Engineer: The target is cell wall protein RHD3, from the Candida/Lodderomyces clade, and the sequence may be one domain of it.

Target sequence: MQFFKAASLLALATQSLAALSQYKLYASSENKEIDGKGLYYTHEGAGINYFFISQDDSAAELTYDDESNIIYSQVTPQIKFQFTEQSDILQLSVFEPEKVEIEANGELKFNGWDTLHAAKNINDPYSYSKSSYAVVVGDSKGGIPFKIVSIKV

Starting binder: MIYILVLGDEVAVEIVEEDENGRVKSRIVEMPYEKFEEFLEEEAKKSSLDDIEKLKGIISIYGPGFVKDEEKKEKVEEKIIKYLEEYLKKQ

Modelled complex:
């Protein structure tokens, strides 16, 4: 007797394991300066990290929970840095997360996903944007339009 | 610089420091509230004019839901204000 109930139990265990996956994020753009470059984040305030576009393919490794649709990094038992937008700045921070869908082709879909710009000189607290592209949602700060594509680790 | 991110029975603190290249690095540490009270008292005892800015940074609490205990928040804020007032009187 073939035991398809055992396959169901394995699917349940697999579903539990697949609820959390690791991803790296990259810029996709017609502009060659940023196309294919990895996204990383760095400290800009209390519990606040801004996203920046690297000059190469190095990218932060982030966790995706496909049940809650949240991208985050677990820092301590209580503290997650969560993928979100505040004041048009894309961040990995303690603020309420944005819900994100990861499409089969890897594209990230969330509020403002099609209005992202890579921008310098955004007046960030530690002035990293003087030399590095920050990620801005909407048209308010200009910049180079792009979309985020993920790759599963 | 020291920030309070979560304040309740457990306290999450972000410690921000400058590395040898002048870059800002941060790390988050969790501790029981009682350990955090001891930490606050030790930092207050070390206070100088240069250390007052560290104490002012400690009261930064961000985001809804990060204050798990409003009574503890009020106690911490009162302690910090009291330490600052006592420091200013010594001038």
């Amino acid at each position: 007797m073939q035991f398809f109930k055992a396959a169901s139990l394995l699917a349940l265990a697999t579903q539990s394991l697949a609820a959390l996956s690791q991803y790296k994020l990259y810029a996709s753009s017609e502009n060659k300066e940023i196309d294919g470059k990895g996204l990383y984040y760095t400290h800009e305030g209390a519990g606040i990290n801004y996203f920046f576009i690297s000059q190469d393919d190095s990218a932060a490794e982030l966790t995706y929970d496909d049940e809650s649709n949240i991208i985050y990094s677990q820092v301590t038992p209580q503290i997650k840095f969560q993928f979100t937008e505040q004041s048009d700045i894309l961040q990995l921070s303690v603020f309420e997360p944005e819900k994100v869908e990861i499409e089969a082709n890897g594209e990230l879909k969330f509020n403002g996903w099609d209005t992202l710009h890579a921008a310098k000189n955004i007046n960030d607290p530690y002035s990293y944007s003087k030399s590095s592209y920050a990620v801005v949602v909407g048209d308010s700060k200009g910049g180079i339009p792009f979309k985020i594509v993920s790759i599963k680790v | 610089m020291i920030y309070i991110l979560v304040l309740g029975d457990e306290v999450a603190v972000e410690i921000v420091e400058e590395d040898e290249n002048g870059r800002v690095k941060s790390r988050i540490v969790e501790m029981p509230y009682e350990k955090f009270e001891e930490f606050l008292e030790e930092e207050a005892k070390k206070s100088s004019l240069d250390d007052i800015e560290k104490l002012k940074g400690i009261i930064s609490i961000y985001g809804p839901g990060f204050v798990k205990d409003e009574e503890k928040k009020e106690k911490v804020e009162e302690k910090i204000i009291k330490y600052l007032e006592e420091y200013l009187k010594k001038q």

Analyst: Every structure and every verdict on binding discussed here is computed, and none of it has been measured in a laboratory.

Engineer: The first step pairs Tyr3Phe, on strand 1, with Tyr62Phe, on strand 4. Does this reduce the binder's affinity for the target?

Analyst: Yes, predicted affinity decreases, so the starting design stays the best design so far. Both tyrosines rest on the target's Ala46. Phe3 adds contact with His43 and Phe62 adds Val94, while the binder's Leu5 lets go of Ile79. The contacts don't account for the loss, though both mutations remove a polar hydroxyl, which may matter.

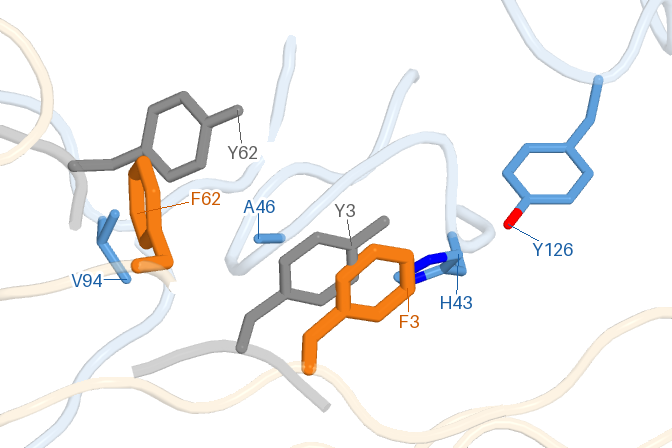
Close-up of Tyr3Phe and Tyr62Phe, with old side chains gray, new ones orange and the target's His43, Ala46, Val94 and Tyr126 blue. Each close-up shows one of several predicted models, with close polar atoms joined by dashes; the text goes by what most predictions agree on, which may be fewer bonds.

Engineer: The next step combines Leu5Phe on strand 1 with Glu10Gly and Val16Ala on strand 2. Would you expect a stronger partner than the best design so far?

Analyst: Yes, a stronger one is predicted, and all three mutations are carried forward. Leu5 touches the target's Ala46, Gly47 and Ile79; Phe5 keeps the first two and swaps Ile79 for Val94. Glu10 only grazes Gln78, and Gly10 has no lasting contact. Ala16 still sits against His43, as Val16 did. A larger, aromatic side chain at 5 plausibly suits this greasy patch, but the three changes can't be separated.

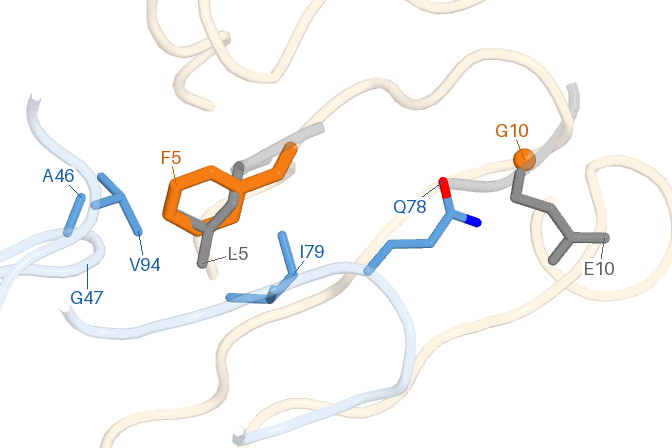
Close-up of Leu5Phe and Glu10Gly, with the target's Ala46, Gly47, Gln78, Ile79 and Val94.

Engineer: Building on that, what would you expect Phe5Tyr with Ile28Val, on strand 3, to do to the strength of binding?

Analyst: Weaken it greatly, by prediction; neither mutation is kept. Phe5 loses its packing on the target's Ala46, Gly47 and Val94, and Tyr5 has only a hydrogen bond to the backbone of Gly47. Val28 still meets Val75 and Thr76 but no longer Ile79 or Phe81. Valine is shorter than isoleucine, which may explain that lost reach.

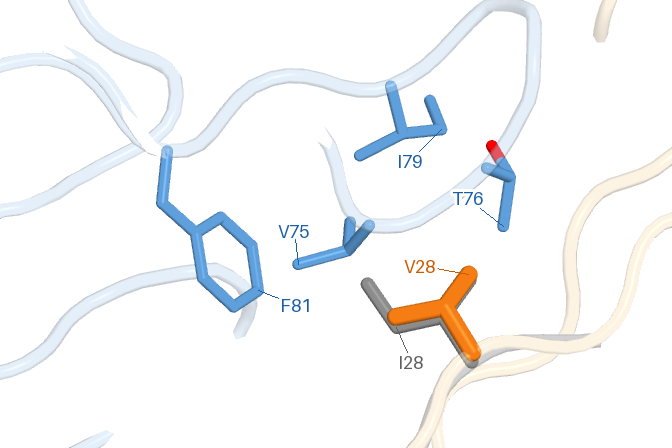
Close-up of Ile28Val, with the target's Val75, Thr76, Ile79 and Phe81.

Engineer: Now Tyr3His with Phe66Tyr, the latter on strand 5. Which describes the variant better: a stronger binder than the best design so far, or a weaker one?

Analyst: A weaker one, by prediction, so the best design so far is unchanged. Tyr3 touches the target's His43, Gly45 and Ala46, whereas His3 holds only Ala46, perhaps because it is smaller. Tyr66 keeps the contacts of Phe66 with Ile79 and Val94. The binder's Ser26 also loses its hydrogen bond to His43.

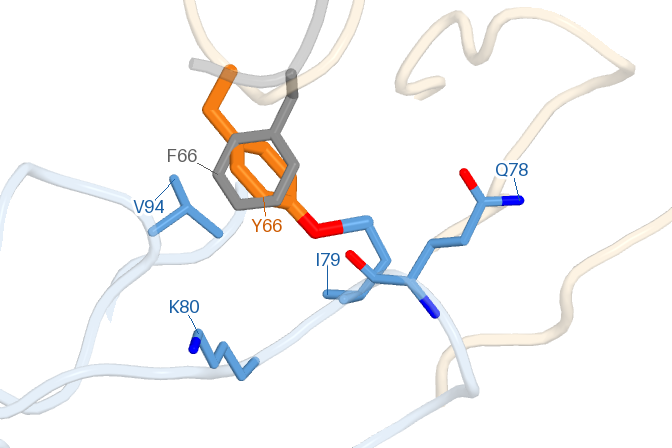
Close-up of Phe66Tyr, with the target's Gln78, Ile79, Lys80 and Val94.

Engineer: Does Ala12Phe, on strand 2, together with Tyr62Met, reduce affinity?

Analyst: Yes, the predicted drop is large, and both mutations are dropped. Ala12 nestles against the target's Ile79, while Tyr62 has no lasting target contact in this design. The model can't place the variant reliably, so its new contacts can't be read. Phenylalanine is far bulkier than alanine and may not fit at 12.

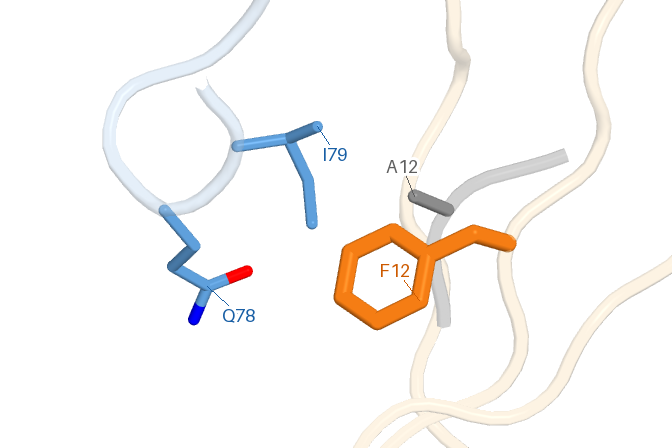
Close-up of Ala12Phe, with the target's Gln78 and Ile79.

Engineer: Next come Tyr3Leu and Glu30Asp, the second on strand 3. Do they give the target a stronger partner than the best design so far?

Analyst: No, a much weaker one is predicted, and the design reverts. Glu30 hydrogen-bonds to the target's Thr76 and to the backbone of Gln78, and lies along Thr76, Pro77 and Gln78. Tyr3 covers His43, Gly45 and Ala46. No dependable placement emerges for the variant. Aspartate keeps the charge but is shorter, so it may fall short of those partners.

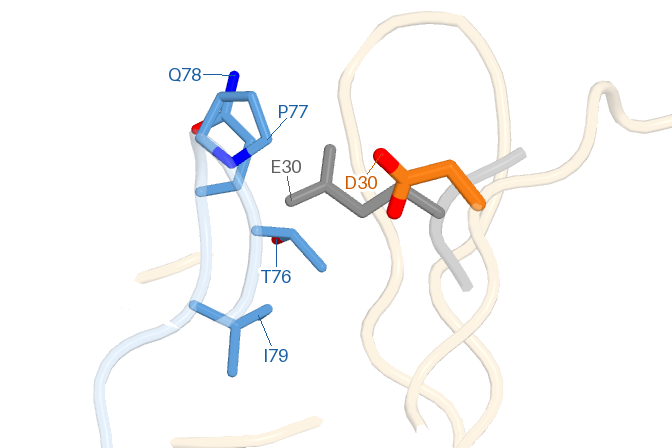
Close-up of Glu30Asp, with the target's Thr76, Pro77, Gln78 and Ile79.

Engineer: What would you expect Val6Leu on strand 1 and Ile61Val on strand 4 to do to the strength of binding, if anything?

Analyst: Strengthen it greatly, by prediction. The pair is carried forward in a new best design so far. Yet neither position has lasting contact with the target before or after, and elsewhere Phe5 loses Gly47 and Ile28 loses Ile79. The contacts therefore don't explain the gain. Both mutations resize greasy side chains, so the effect may come from packing within the binder itself.

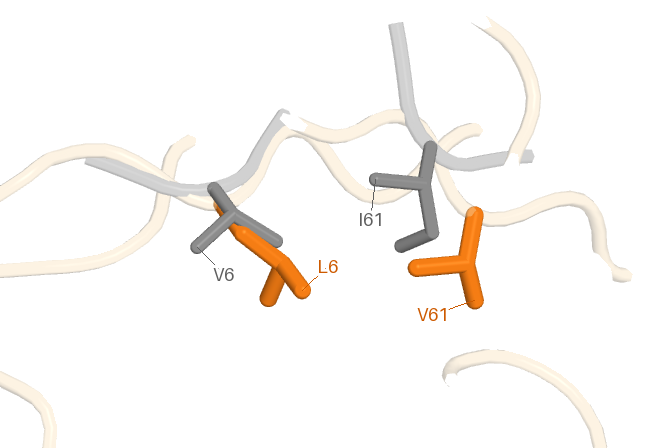
Close-up of Val6Leu and Ile61Val, with no target residue close enough to be drawn.

Engineer: From this new design, is Ala12Arg with Arg23Val, on strand 3, a stronger binder or a weaker one?

Analyst: Far weaker, by prediction, so neither is kept. Ala12 sits on the target's Ile79 and Arg23 lies against Tyr128. The variant's own pose is too uncertain to interpret. Arginine at 12 would bring bulk and charge to a greasy neighbor, a likely poor match, though the change at 23 could contribute.

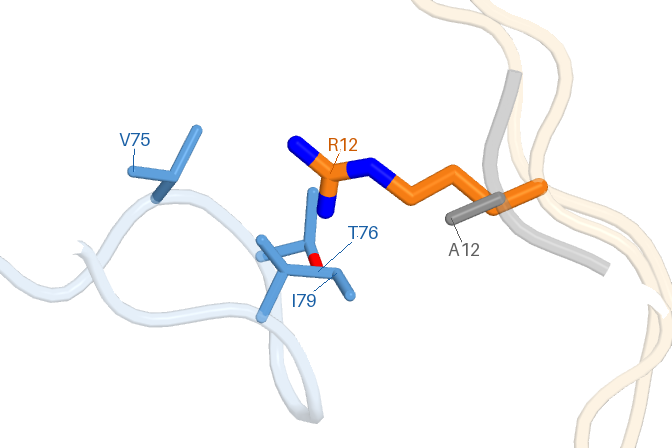
Close-up of Ala12Arg, with the variant laid onto the earlier design's pose and the target's Val75, Thr76 and Ile79.

Engineer: Does the triple mutation Tyr3His, Val24Arg and Glu30Ile, with 24 and 30 both on strand 3, reduce affinity?

Analyst: Yes, by a wide margin in the prediction, and the best design so far stands. Val24 packs against the target's His43 and Tyr126, and its backbone hydrogen-bonds to Tyr128. Glu30 now bonds to the side chains of both Thr76 and Gln78, as well as to the backbone of Gln78. Again the modelled placement is unreliable. Isoleucine's side chain can't form hydrogen bonds, which may be part of the cost.

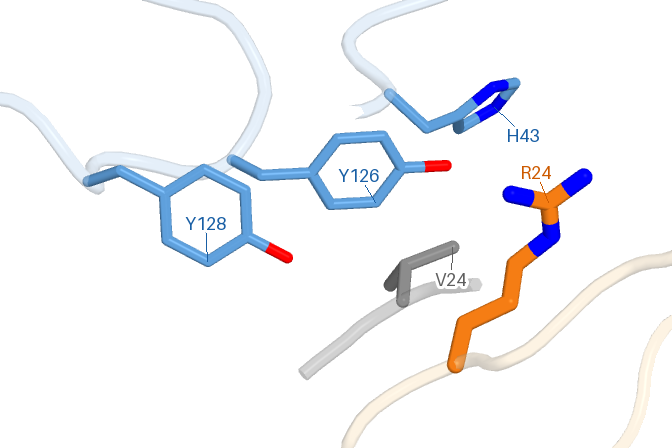
Close-up of Val24Arg, with the variant laid onto the earlier design's pose and the target's His43, Tyr126 and Tyr128.

Engineer: And Tyr3Ala, Val24Ile and Ile28Tyr together: a stronger partner than the best design so far?

Analyst: No, a much weaker one is predicted, and all three are discarded. Ile24 keeps every contact Val24 had. Ala3 retains the target's Ala46 but loses His43 and Gly45, and Tyr28 holds Val75 and Phe81 but not Thr76. Alanine is probably too small to cover what Tyr3 covers.

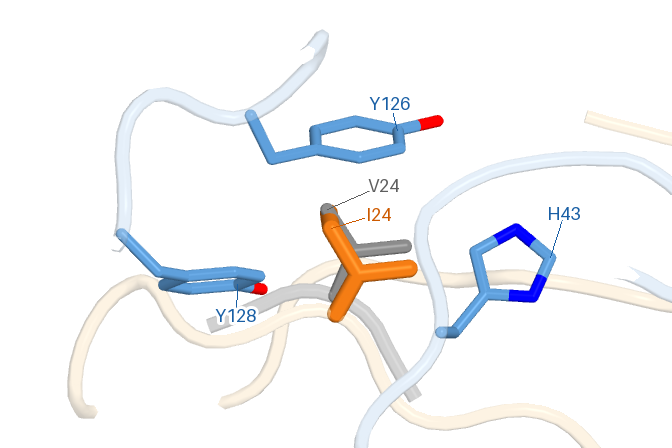
Close-up of Val24Ile, with the target's His43, Tyr126 and Tyr128.

Engineer: What should Tyr62Trp with Phe66Val do to binding strength?

Analyst: Weaken it greatly, the prediction says, so the design stays as it was. Trp62 still rests on the target's Ala46, as Tyr62 does here. Val66 loses both Ile79 and Val94, perhaps because it is much smaller than phenylalanine. Phe5 picks up Gly47 and Val94, but that doesn't rescue the variant.

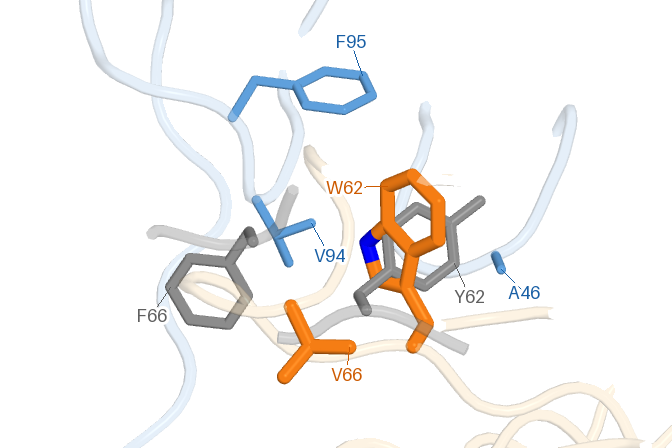
Close-up of Tyr62Trp and Phe66Val, with the old binder laid onto the new pose and the target's Ala46, Val94 and Phe95.

Engineer: Is Val24Ser with Phe66Lys a stronger binder or a weaker one?

Analyst: Much weaker, by prediction, and not carried forward. Ser24 gives up packing on the target's His43 and Tyr126, though it gains a backbone hydrogen bond with His43, touches Tyr128 and keeps its backbone bond there. Lys66 leaves Ile79 and Val94 and merely skims Gln78. A charged side chain is a likely poor substitute for an aromatic one beside those greasy residues. Phe5 also loses Ala46, and Ser26 its hydrogen bond to His43.

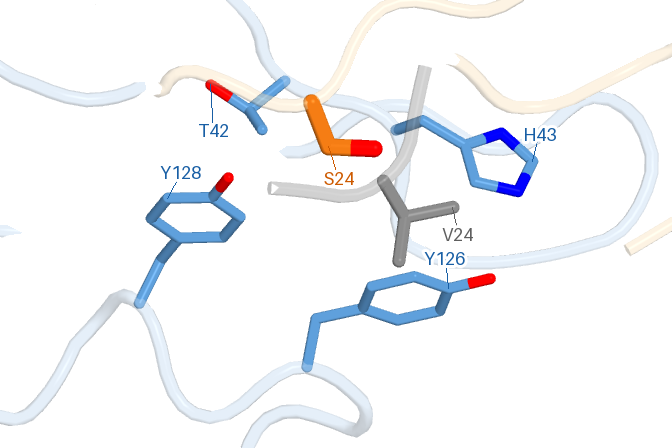
Close-up of Val24Ser, with the target's Thr42, His43, Tyr126 and Tyr128.

Engineer: Does Leu7Gln, on strand 1, with Phe66Leu reduce affinity?

Analyst: Yes, strongly, as predicted, and the best design so far remains in place. Leu7 packs on the target's Gln78, and Phe66 on Ile79 and Val94. The variant's pose can't be trusted, so the fate of those contacts is unknown. Leucine is greasy like phenylalanine but lacks the aromatic ring, which may count at 66.

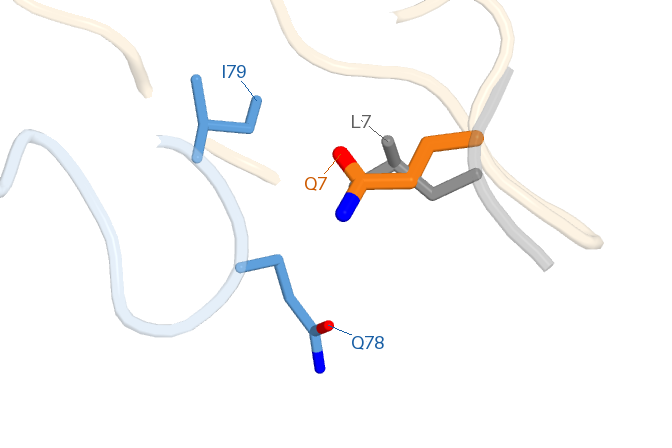
Close-up of Leu7Gln, with the target's Gln78 and Ile79.

Engineer: Would Ser26Asn, on strand 3, with Phe66Met make a better partner for the target?

Analyst: No, a far weaker one in the prediction, so both are set aside. Asn26 still packs on the target's His43 but loses the hydrogen bond Ser26 makes to it. Met66 loses Ile79 and has only a passing touch with Val94, perhaps because it lacks the flat ring. Ile28 also lets go of Val75.

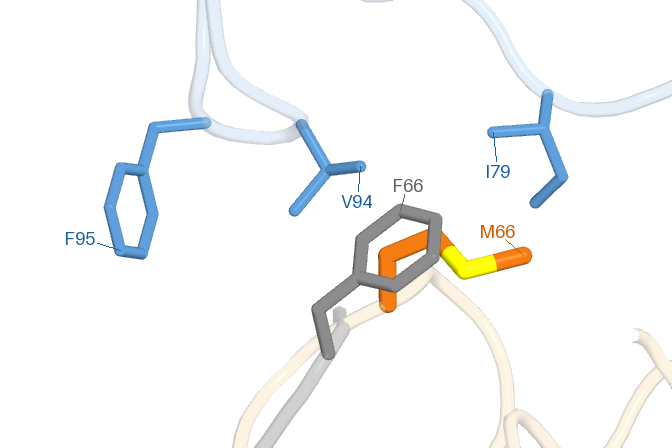
Close-up of Ser26Asn's partner mutation, Phe66Met, with the target's Ile79, Val94 and Phe95.

Engineer: What do you expect from Tyr3Val with Glu30Arg?

Analyst: Much weaker binding, by prediction; the design doesn't change. At stake are Tyr3's contacts with the target's His43, Gly45 and Ala46, and Glu30's hydrogen bonds to Thr76 and Gln78. The modelled pose is too doubtful to show what replaces them. Arginine reverses the charge at 30, a plausible problem.

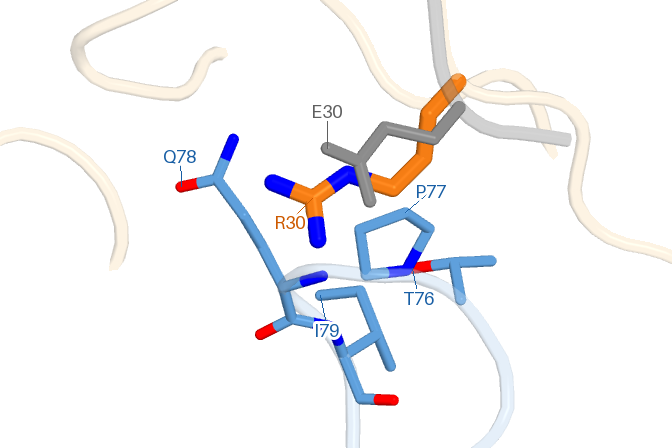
Close-up of Glu30Arg, with the variant laid onto the earlier design's pose and the target's Thr76, Pro77, Gln78 and Ile79.

Engineer: Then Phe5Leu with Glu74Arg and Glu77Lys, both on helix 3: stronger or weaker?

Analyst: Far weaker, by prediction, and none is retained. Phe5 packs on the target's Ala46; Leu5 loses that and just brushes Val94, perhaps because it is smaller. Positions 74 and 77 have no lasting target contact before or after, though their charges are reversed. Phe66 also loses Val94, which the binder's Pro64 now meets.

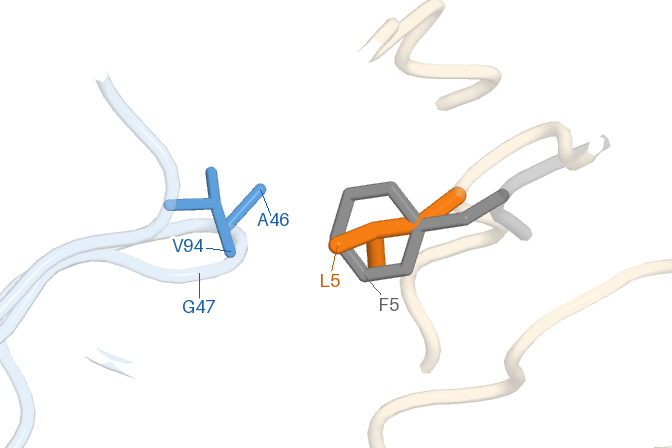
Close-up of Phe5Leu, with the target's Ala46, Gly47 and Val94.

Engineer: Does Phe5Leu reduce affinity when it comes with Gly10Glu, on strand 2, and Glu43Gln, on helix 1?

Analyst: Yes, the predicted fall is large, and the best design so far is kept. Leu5 has no lasting contact, again losing the target's Ala46. Glu10 gains a hydrogen bond to Gln78, but Asp9 loses its own to the same residue, and Glu30 loses Pro77. Position 43 doesn't touch the target either way. The smaller side chain at 5 is again a plausible cause, not an isolated one.

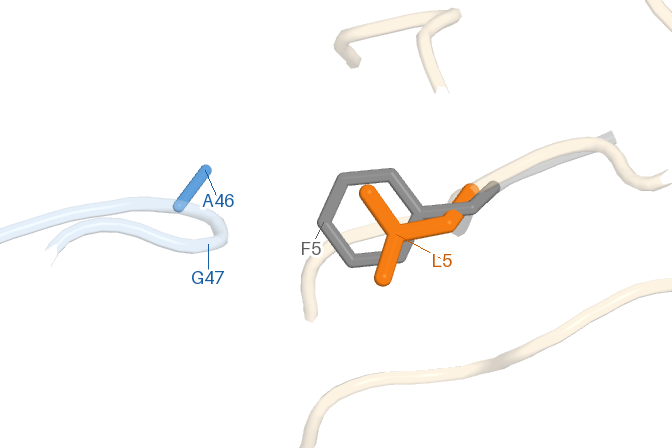
Close-up of Phe5Leu, with the target's Ala46 and Gly47.

Engineer: So which design finishes as the best?

Analyst: The one carrying Leu5Phe, Val6Leu, Glu10Gly, Val16Ala and Ile61Val. It is predicted to bind far more strongly than the start, with a confidently modelled interface.

Final binder: MIYIFLLGDGVAVEIAEEDENGRVKSRIVEMPYEKFEEFLEEEAKKSSLDDIEKLKGIISVYGPGFVKDEEKKEKVEEKIIKYLEEYLKKQ

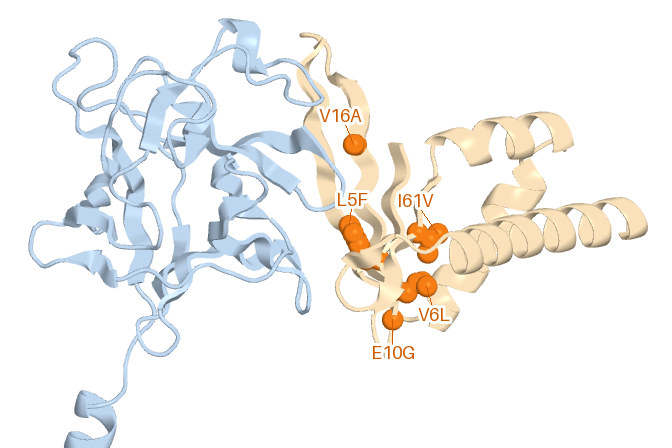
The whole final complex, with the target pale blue, the binder pale orange and the side chains that differ from the start as orange spheres.

Engineer: What does this target want from a binder?

Analyst: The predictions favor aromatic side chains at 3, 5 and 66, covering the target's Ala46, Ile79 and Val94, with Tyr3 also reaching His43 and Gly45. Every replacement tried at 3 and 66, and each one tried for Phe5, sits in a weaker variant. Even close relatives, Phe3 and Tyr66, do.

Glutamate is favored at 30, where it bonds to Thr76 and Gln78; shorter, greasy and positively charged replacements all accompany large losses. Position 12 seems to want something small against Ile79, and 24 something greasy but uncharged near His43 and Tyr126. Ser26 and Glu14 add hydrogen bonds to His43, though Glu14 is never varied.

The things to avoid are charge or lost bulk at 66, bulk at 12 and shrinking 5. Contact alone is no guarantee, since Ile24 and Trp62 keep theirs in much weaker variants. Residues away from the target deserve attention too, as the step at 6 and 61 suggests. Because every step combines mutations, these are leanings, not proof about any single position.